The target is the ubiquinol-cytochrome C chaperone from Hyphomicrobiales.

Target sequence: MIMSLFRPKKQNPNKKIVSKLYAQIIEAGRQPVLYAEWGVPDTPIGRYEAIGLHMILFLFRTRSAKPALEELSQDVLDEFFLELDHSVRELGVGDAGVPKRMKKLGKMFYGRMGPYWKALDDNDLAALKEALARNILPDENEQLATEPLAQYMIDSAARLAKIDDDKLLRGEIDFPEPQGIAVYE

Starting binder sequence: PLSIIEKMEKRFENKLETGKFPSGAEEFKKMSLDDQIEYLERRLKEGAIPLTPEQREKIKKELEEVKKKKQ

A model of the two together, with the target as the first chain:
């Protein structure tokens, strides 16, 4: 049996690249060390914070890029919010309530970006730890490992800065793996 | 002048206010069958918001239906 090779006519060539970049951001935010050892709560909000954090690192890398990469990064950000919209609707939020919920999620996301970017620009570990502690609230009886997490963000920003624009335009990101088991903050 | 972050946020909010922000459901319907399969498979790996068991089963059923349409 031969499968049909039906394809739609012209596809936006950036769609596959956008999906590939976004999938890597999701995978980086799902790394078990963040939750199991560093105290990010394994809840919907905690996962949103961790994935959003990696989106913010990606946008930090691309914020002053040439127009093609800047436009690609905007498409990736739109994909992030598109998936959030879909998820909110699947949780049973009616069509009339979705814009309000999306506005709240957006305010959370953009509210984190400024302090994180400033701390990264300044290479200010203490400021980054403080921002993380304000934004990521652990479960009762847990503590956020702010120092390993902040150092991971700094290391991530440094690694992303070394990635060629052409590699990103091909849909490839190299987020570092969190180092070993956190022993303490 | 607005910062880069403020411009991004205003762009997002303008899309929400004007209804120009495409809904996930409407964008999904516009995808090719191959793109729909890839999207649903990504959703099963969990995105920004975790899935309940009921949502996971709903997505699995939808993925099966799209795969049947492709045949």
């Amino acid at each position: 049996m031969i499968m049909s090779l039906f394809r739609p006519k012209k596809q936006n060539p950036n769609k596959k690249i956008v999906s590939k970049l976004y999938a890597q951001i999701i995978e980086a935010g799902r790394q078990p060390v963040l939750y199991a050892e560093w105290g990010v709560p394994d809840t919907p909000i905690g996962r949103y914070e961790a994935i959003g954090l990696h989106m913010i690192l990606f946008l930090f890398r691309t914020r002053s890029a040439k127009p093609a990469l800047e436009e690609l990064s905007q498409d990736v950000l739109d994909e992030f919010f598109l998936e959030l919209d879909h998820s909110v609707r699947e949780l049973g939020v009616g069509d009339a309530g979705v814009p309000k919920r999306m506005k709240k999620l957006g305010k959370m996301f953009y509210g984190r970006m400024g302090p994180y970017w400033k701390a990264l620009d300044d290479n200010d570990l203490a400021a980054l730890k403080e921002a993380l502690a304000r934004n990521i609230l652990p479960d009762e009886n847990e503590q956020l490992a702010t120092e390993p997490l902040a150092q991971y963000m700094i290391d991530s920003a440094a690694r992303l800065a070394k990635i060629d624009d052409d590699k990103l335009l091909r849909g490839e990101i190299d987020f570092p793996e969190p180092q070993g088991i956190a022993v303490y903050e | 002048p607005l910062s880069i972050i403020e411009k991004m946020e205003k762009r997002f909010e303008n899309k929400l206010e004007t209804g120009k922000f495409p809904s996930g459901a409407e964008e999904f319907k516009k995808m090719s069958l191959d793109d729909q399969i890839e999207y649903l498979e990504r959703r099963l790996k969990e995105g920004a918001i975790p899935l309940t068991p009921e949502q996971r089963e709903k997505i699995k059923k939808e993925l099966e239906e799209v795969k049947k349409k492709k045949q």

None of these binders has been made or assayed, and every structure and binding outcome is a computed prediction.

## Step 1: D35->P

With D35->P introduced, predicted affinity falls below that of the starting design, which remains the reference, the best design so far. D35, in binder helix 3, only grazes target Q11 and K15. Proline removes a negative charge near that lysine and lacks a backbone amide hydrogen, so either electrostatics or helix geometry may suffer.

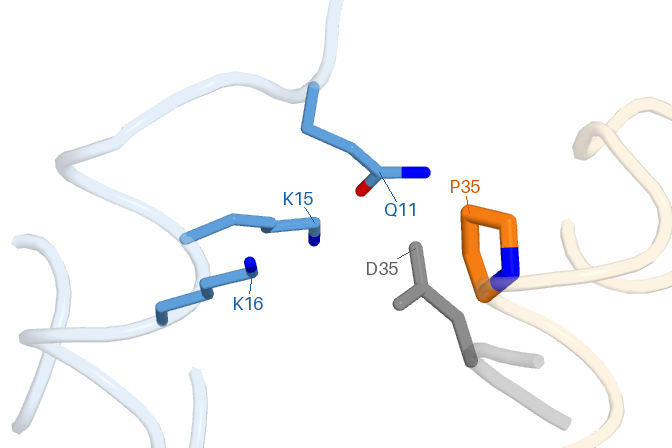
D35->P near target Q11, K15 and K16, with the old side chain in gray, the new one in orange and target residues in blue. Throughout, dashed lines are the polar contacts of just the one model drawn; the discussion ignores those that don't recur across predictions.

## Step 2: R42->M

Introduced into the reference, R42->M produces a loss in predicted binding. This helix 3 arginine lies against target Y22 and forms a salt bridge with target E79. The variant cannot be placed reliably, but its result suggests that a long nonpolar chain is no substitute for the charged guanidinium group.

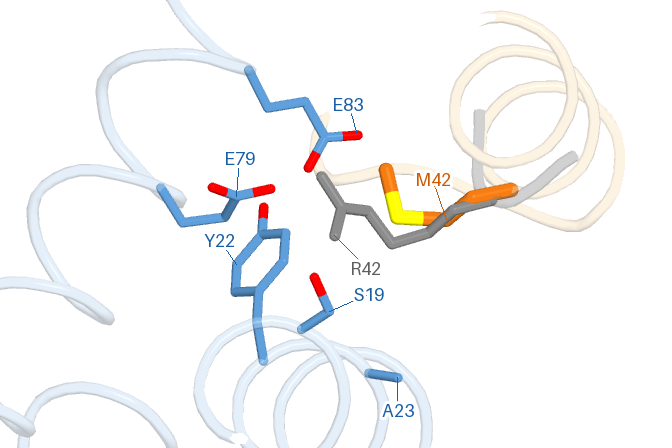
R42->M beside target Y22, E79 and E83.

## Step 3: M8->L

Per the model, M8->L probably does not alter affinity, and it is not adopted. Both side chains rest on target Y110 from binder helix 1, so either hydrophobic shape seems adequate. A new contact between binder S23 and target R89 brings no evident benefit.

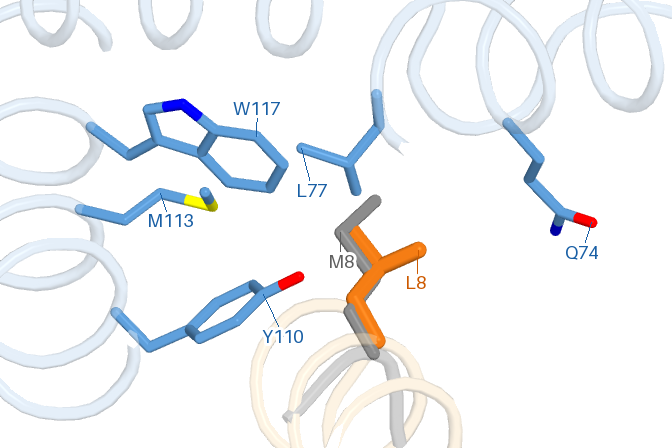
M8->L among target Y110, M113 and W117.

## Step 4: E46->Q

E46->Q yields no change in computed binding, so the reference stands. The binder's loop glutamate pairs with target R47, whereas glutamine only brushes target I26 and R30. Packing also lapses between binder R42 and target Y22, and between binder A48 and target L84. The salt bridge appears to add little net value.

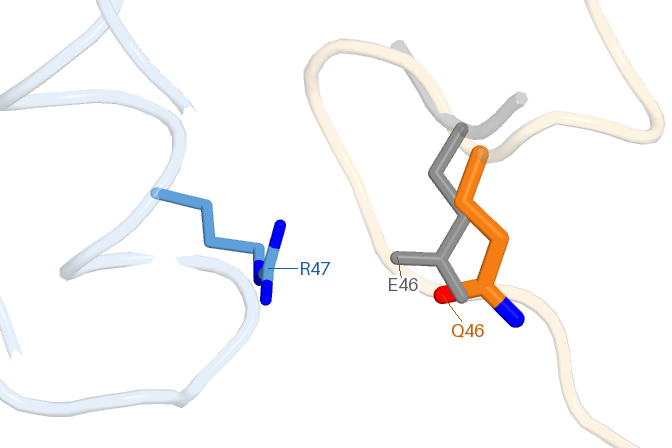
E46->Q next to target R47.

## Step 5: G47->D

For G47->D, the prediction is weaker binding, and glycine stays. This loop residue sits at the edge of contact with target I26, I51 and E83. No dependable structure emerges for the variant, but aspartate could repel target E83 or restrict a turn that needs glycine's flexibility.

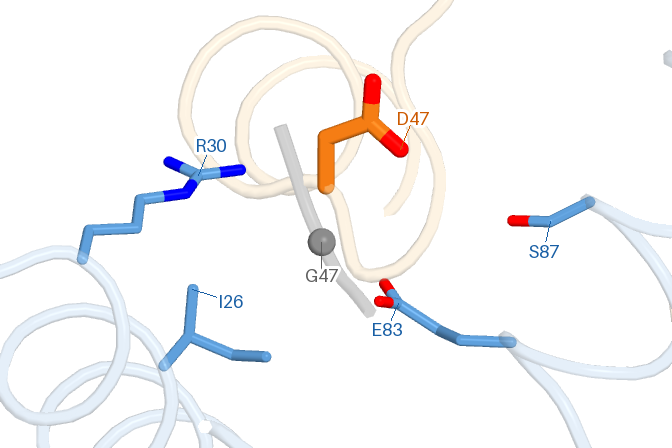
G47->D with target I26, R30, E83 and S87.

## Step 6: R42->N

With R42->N in place, modelled affinity drops, and the mutation is discarded. Its binding geometry is uncertain, but asparagine is probably too short to cover target Y22 and cannot form a salt bridge with target E79. Together with the methionine result, this suggests a need for positive charge on a long side chain.

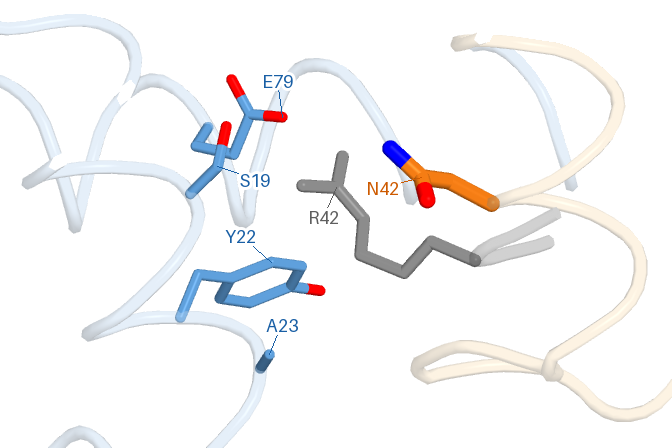
R42->N facing target S19, Y22, A23 and E79.

## Step 7: F12->V

Applied to the reference, F12->V reduces predicted binding and is set aside. From helix 1, the phenylalanine ring nestles among target F81, M102, G106 and Y110. Valine's placement is unresolved, though it would plausibly underfill this hydrophobic hollow, and its branched shape is less suited to a helix.

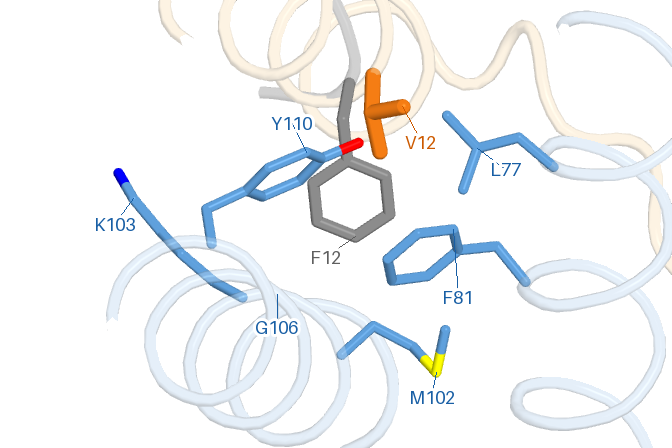
F12->V amid target F81, M102, G106 and Y110.

## Step 8: Q55->R

According to the model, Q55->R probably lowers affinity, leaving the reference unchanged. Q55, in binder helix 4, leans on target E90 and hydrogen-bonds to its backbone. Arginine might seem a natural partner for that glutamate, yet no convincing bound arrangement results. Its bulk or charge may fit poorly here.

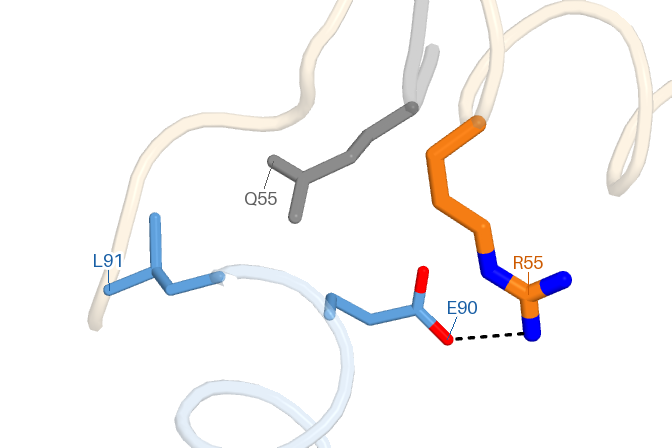
Q55->R beside target E90 and L91.

## Step 9: S32->M

S32->M gives a far worse predicted binder and is dropped. This loop serine makes only glancing contact with target Q11, and the variant's position is uncertain, so the contacts do not explain so large a loss. One possibility is that serine caps the start of binder helix 3, which a methionine side chain cannot do.

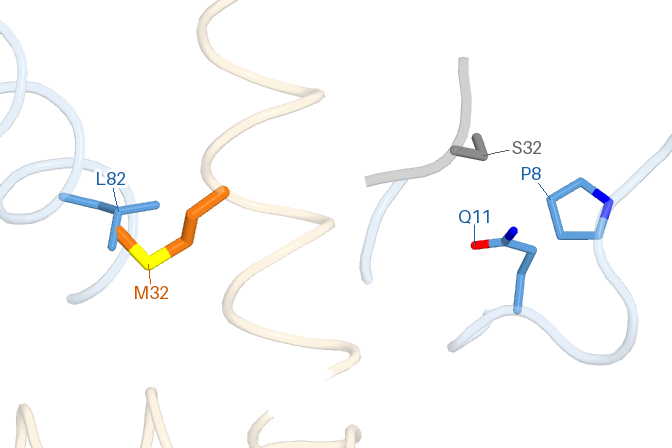
S32->M, laid onto the reference pose, near target P8, Q11 and L82.

## Step 10: E46->Y

For E46->Y, the computed verdict is no real difference, and the reference holds. Tyrosine trades the salt bridge with target R47 for packing against target I26, while binder Q55 stops packing against target E90. The new hydrophobic contact may simply offset what is lost.

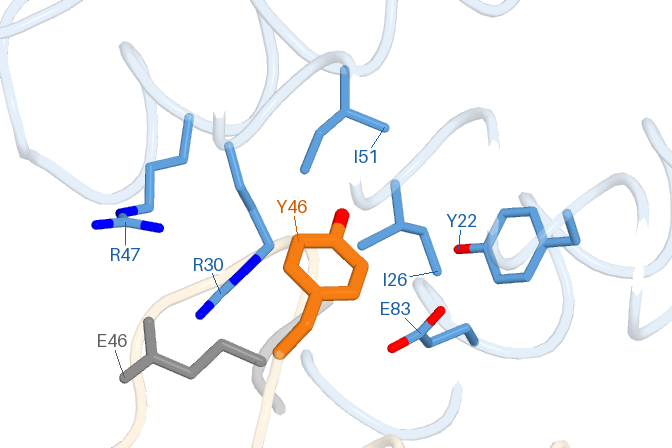
E46->Y among target I26, R30 and R47.

## Step 11: Y39->E

Once Y39->E is introduced, expected affinity declines, so tyrosine is retained. From helix 3, it both lies against target H86 and hydrogen-bonds to it. The variant has no trustworthy pose, but glutamate removes the aromatic surface and could bring negative charge close to target E79 and E83.

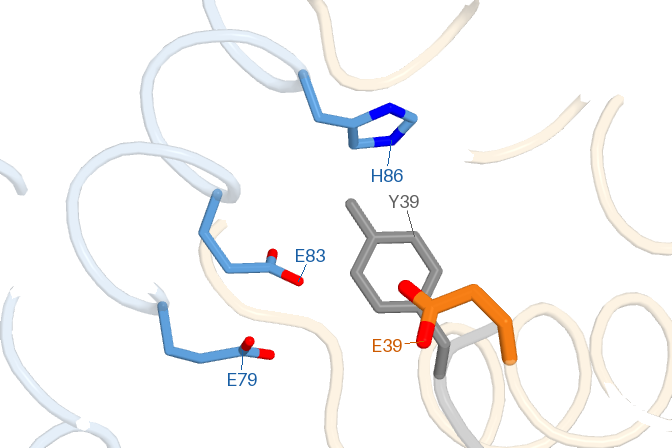
Y39->E with target E79, E83 and H86.

## Step 12: S23->E

Placed in the reference, S23->E weakens modelled binding and is not kept. The loop serine lightly touches target L82, D85 and R89. With the variant's geometry unsettled, one tentative reading is that crowding, or repulsion from target D85, outweighs any attraction to target R89.

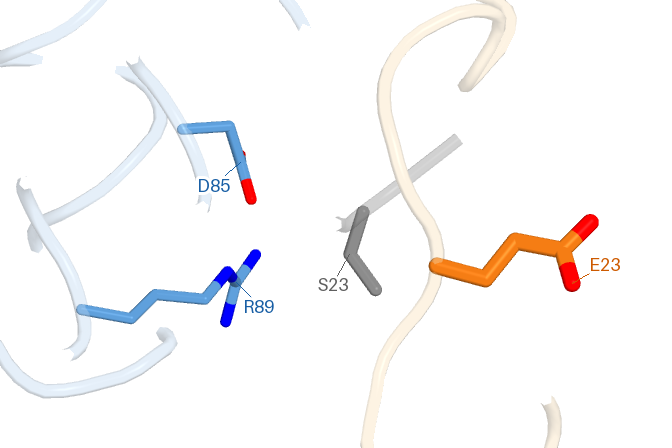
S23->E, superimposed on the reference pose, beside target D85 and R89.

## Step 13: E46->N

Per the model, E46->N probably boosts affinity, and this variant becomes the reference. Asparagine gives up the salt bridge with target R47 and settles against target R30. Elsewhere, binder E13 meets target K103, binder F28 meets target H86, and the backbone of binder A48 hydrogen-bonds to target E83.

In exchange, binder R42 loses its salt bridge with target E79, binder A48 its packing on target L84, and binder Q55 its bond to the backbone of target E90. Since glutamine and tyrosine also remove the charge without a gain, the benefit may lie in the shorter amide letting the interface reseat.

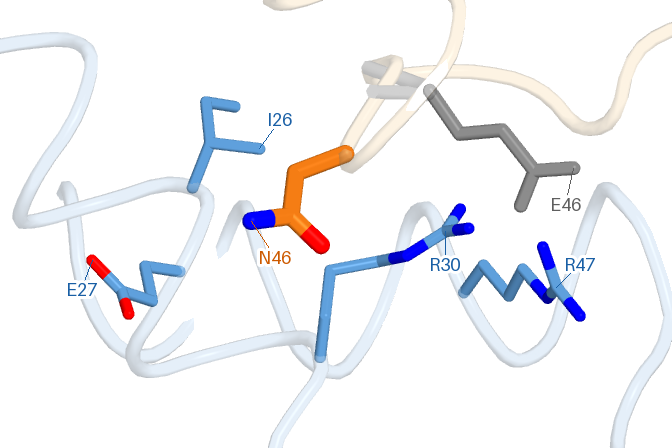
E46->N near target I26, E27, R30 and R47.

## Step 14: Q55->M

Q55->M makes a better predicted binder and joins N46 in the reference. Before the mutation, glutamine hydrogen-bonds to target E90 and touches both it and target L91, whereas methionine keeps only the leucine contact. A flexible nonpolar side chain plausibly suits that leucine, consistent with arginine's poor showing in the starting design.

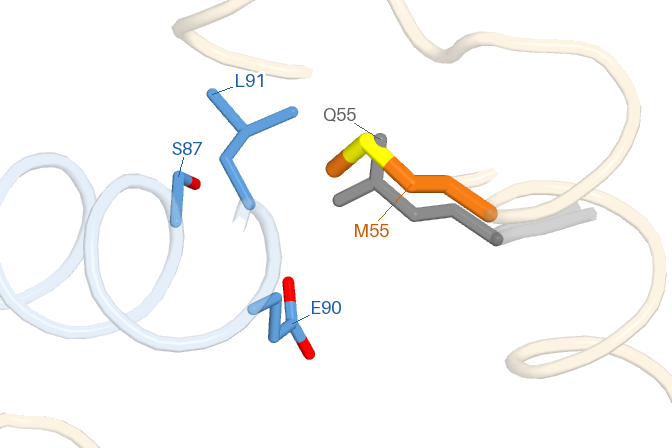
Q55->M alongside target S87, E90 and L91.

## Step 15: R43->Q

For R43->Q, the prediction is much weaker binding, and arginine stays. From helix 3, R43 forms salt bridges with target E83 and E90 and a hydrogen bond with target S87. The variant cannot be positioned with confidence, but a shorter, neutral side chain is unlikely to span this acidic patch.

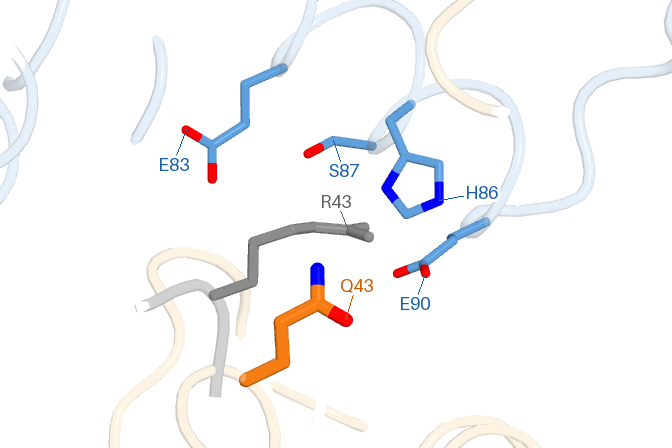
R43->Q opposite target E83, H86, S87 and E90.

## Step 16: R11->A

With R11->A introduced, predicted affinity rises sharply, and the mutation is carried forward. Neither residue at this helix 1 position keeps a stable contact with the target, so contacts do not account for the gain. Alanine may stabilize the helix or relieve an unfavorable charge interaction.

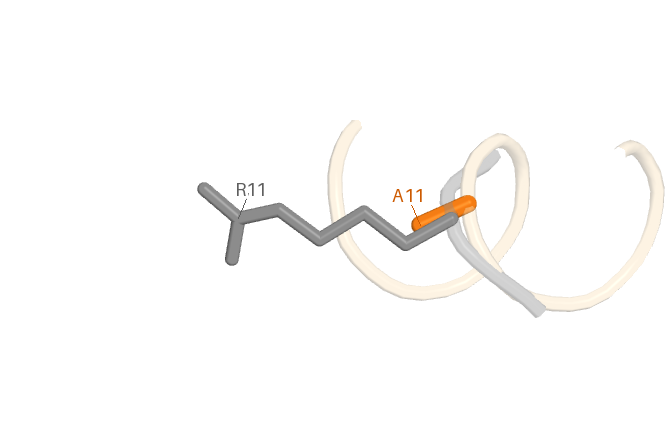
R11->A, with no target residue close enough to be drawn.

## The resulting design

The best design overall carries R11->A/E46->N/Q55->M and is predicted to bind far better than the start, with a confidently modelled interface.

Final binder sequence: PLSIIEKMEKAFENKLETGKFPSGAEEFKKMSLDDQIEYLERRLKNGAIPLTPEMREKIKKELEEVKKKKQ

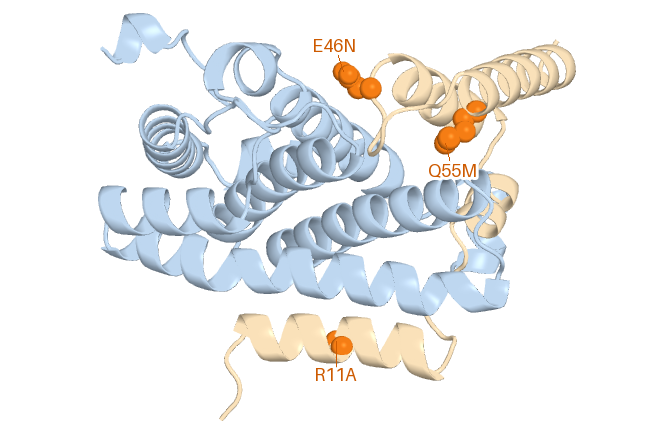
The final complex, with the target in pale blue, the binder in pale orange and the side chains from R11->A/E46->N/Q55->M as orange spheres.

The predictions favor a hydrophobic face on binder helix 1, with aromatic F12 filling the hollow between target F81, M102, G106 and Y110, and methionine or leucine at position 8. On helix 3, they favor Y39 against target H86 and long, positive side chains at 42 and 43. In the final complex both arginines pair with target E83, and binder R43 also reaches target E90.

Around this core, the preferred binder residues are a short neutral amide at 46 against target I26 and R30, a nonpolar methionine at 55 against target L91, and alanine over arginine at 11. The predictions disfavor shrinking F12 to valine, neutralizing R42 or R43, placing arginine at 55, and putting acidic residues at 23, 39 or 47. They also disfavor proline at 35 and especially methionine at 32, although these positions scarcely touch the target in the starting design.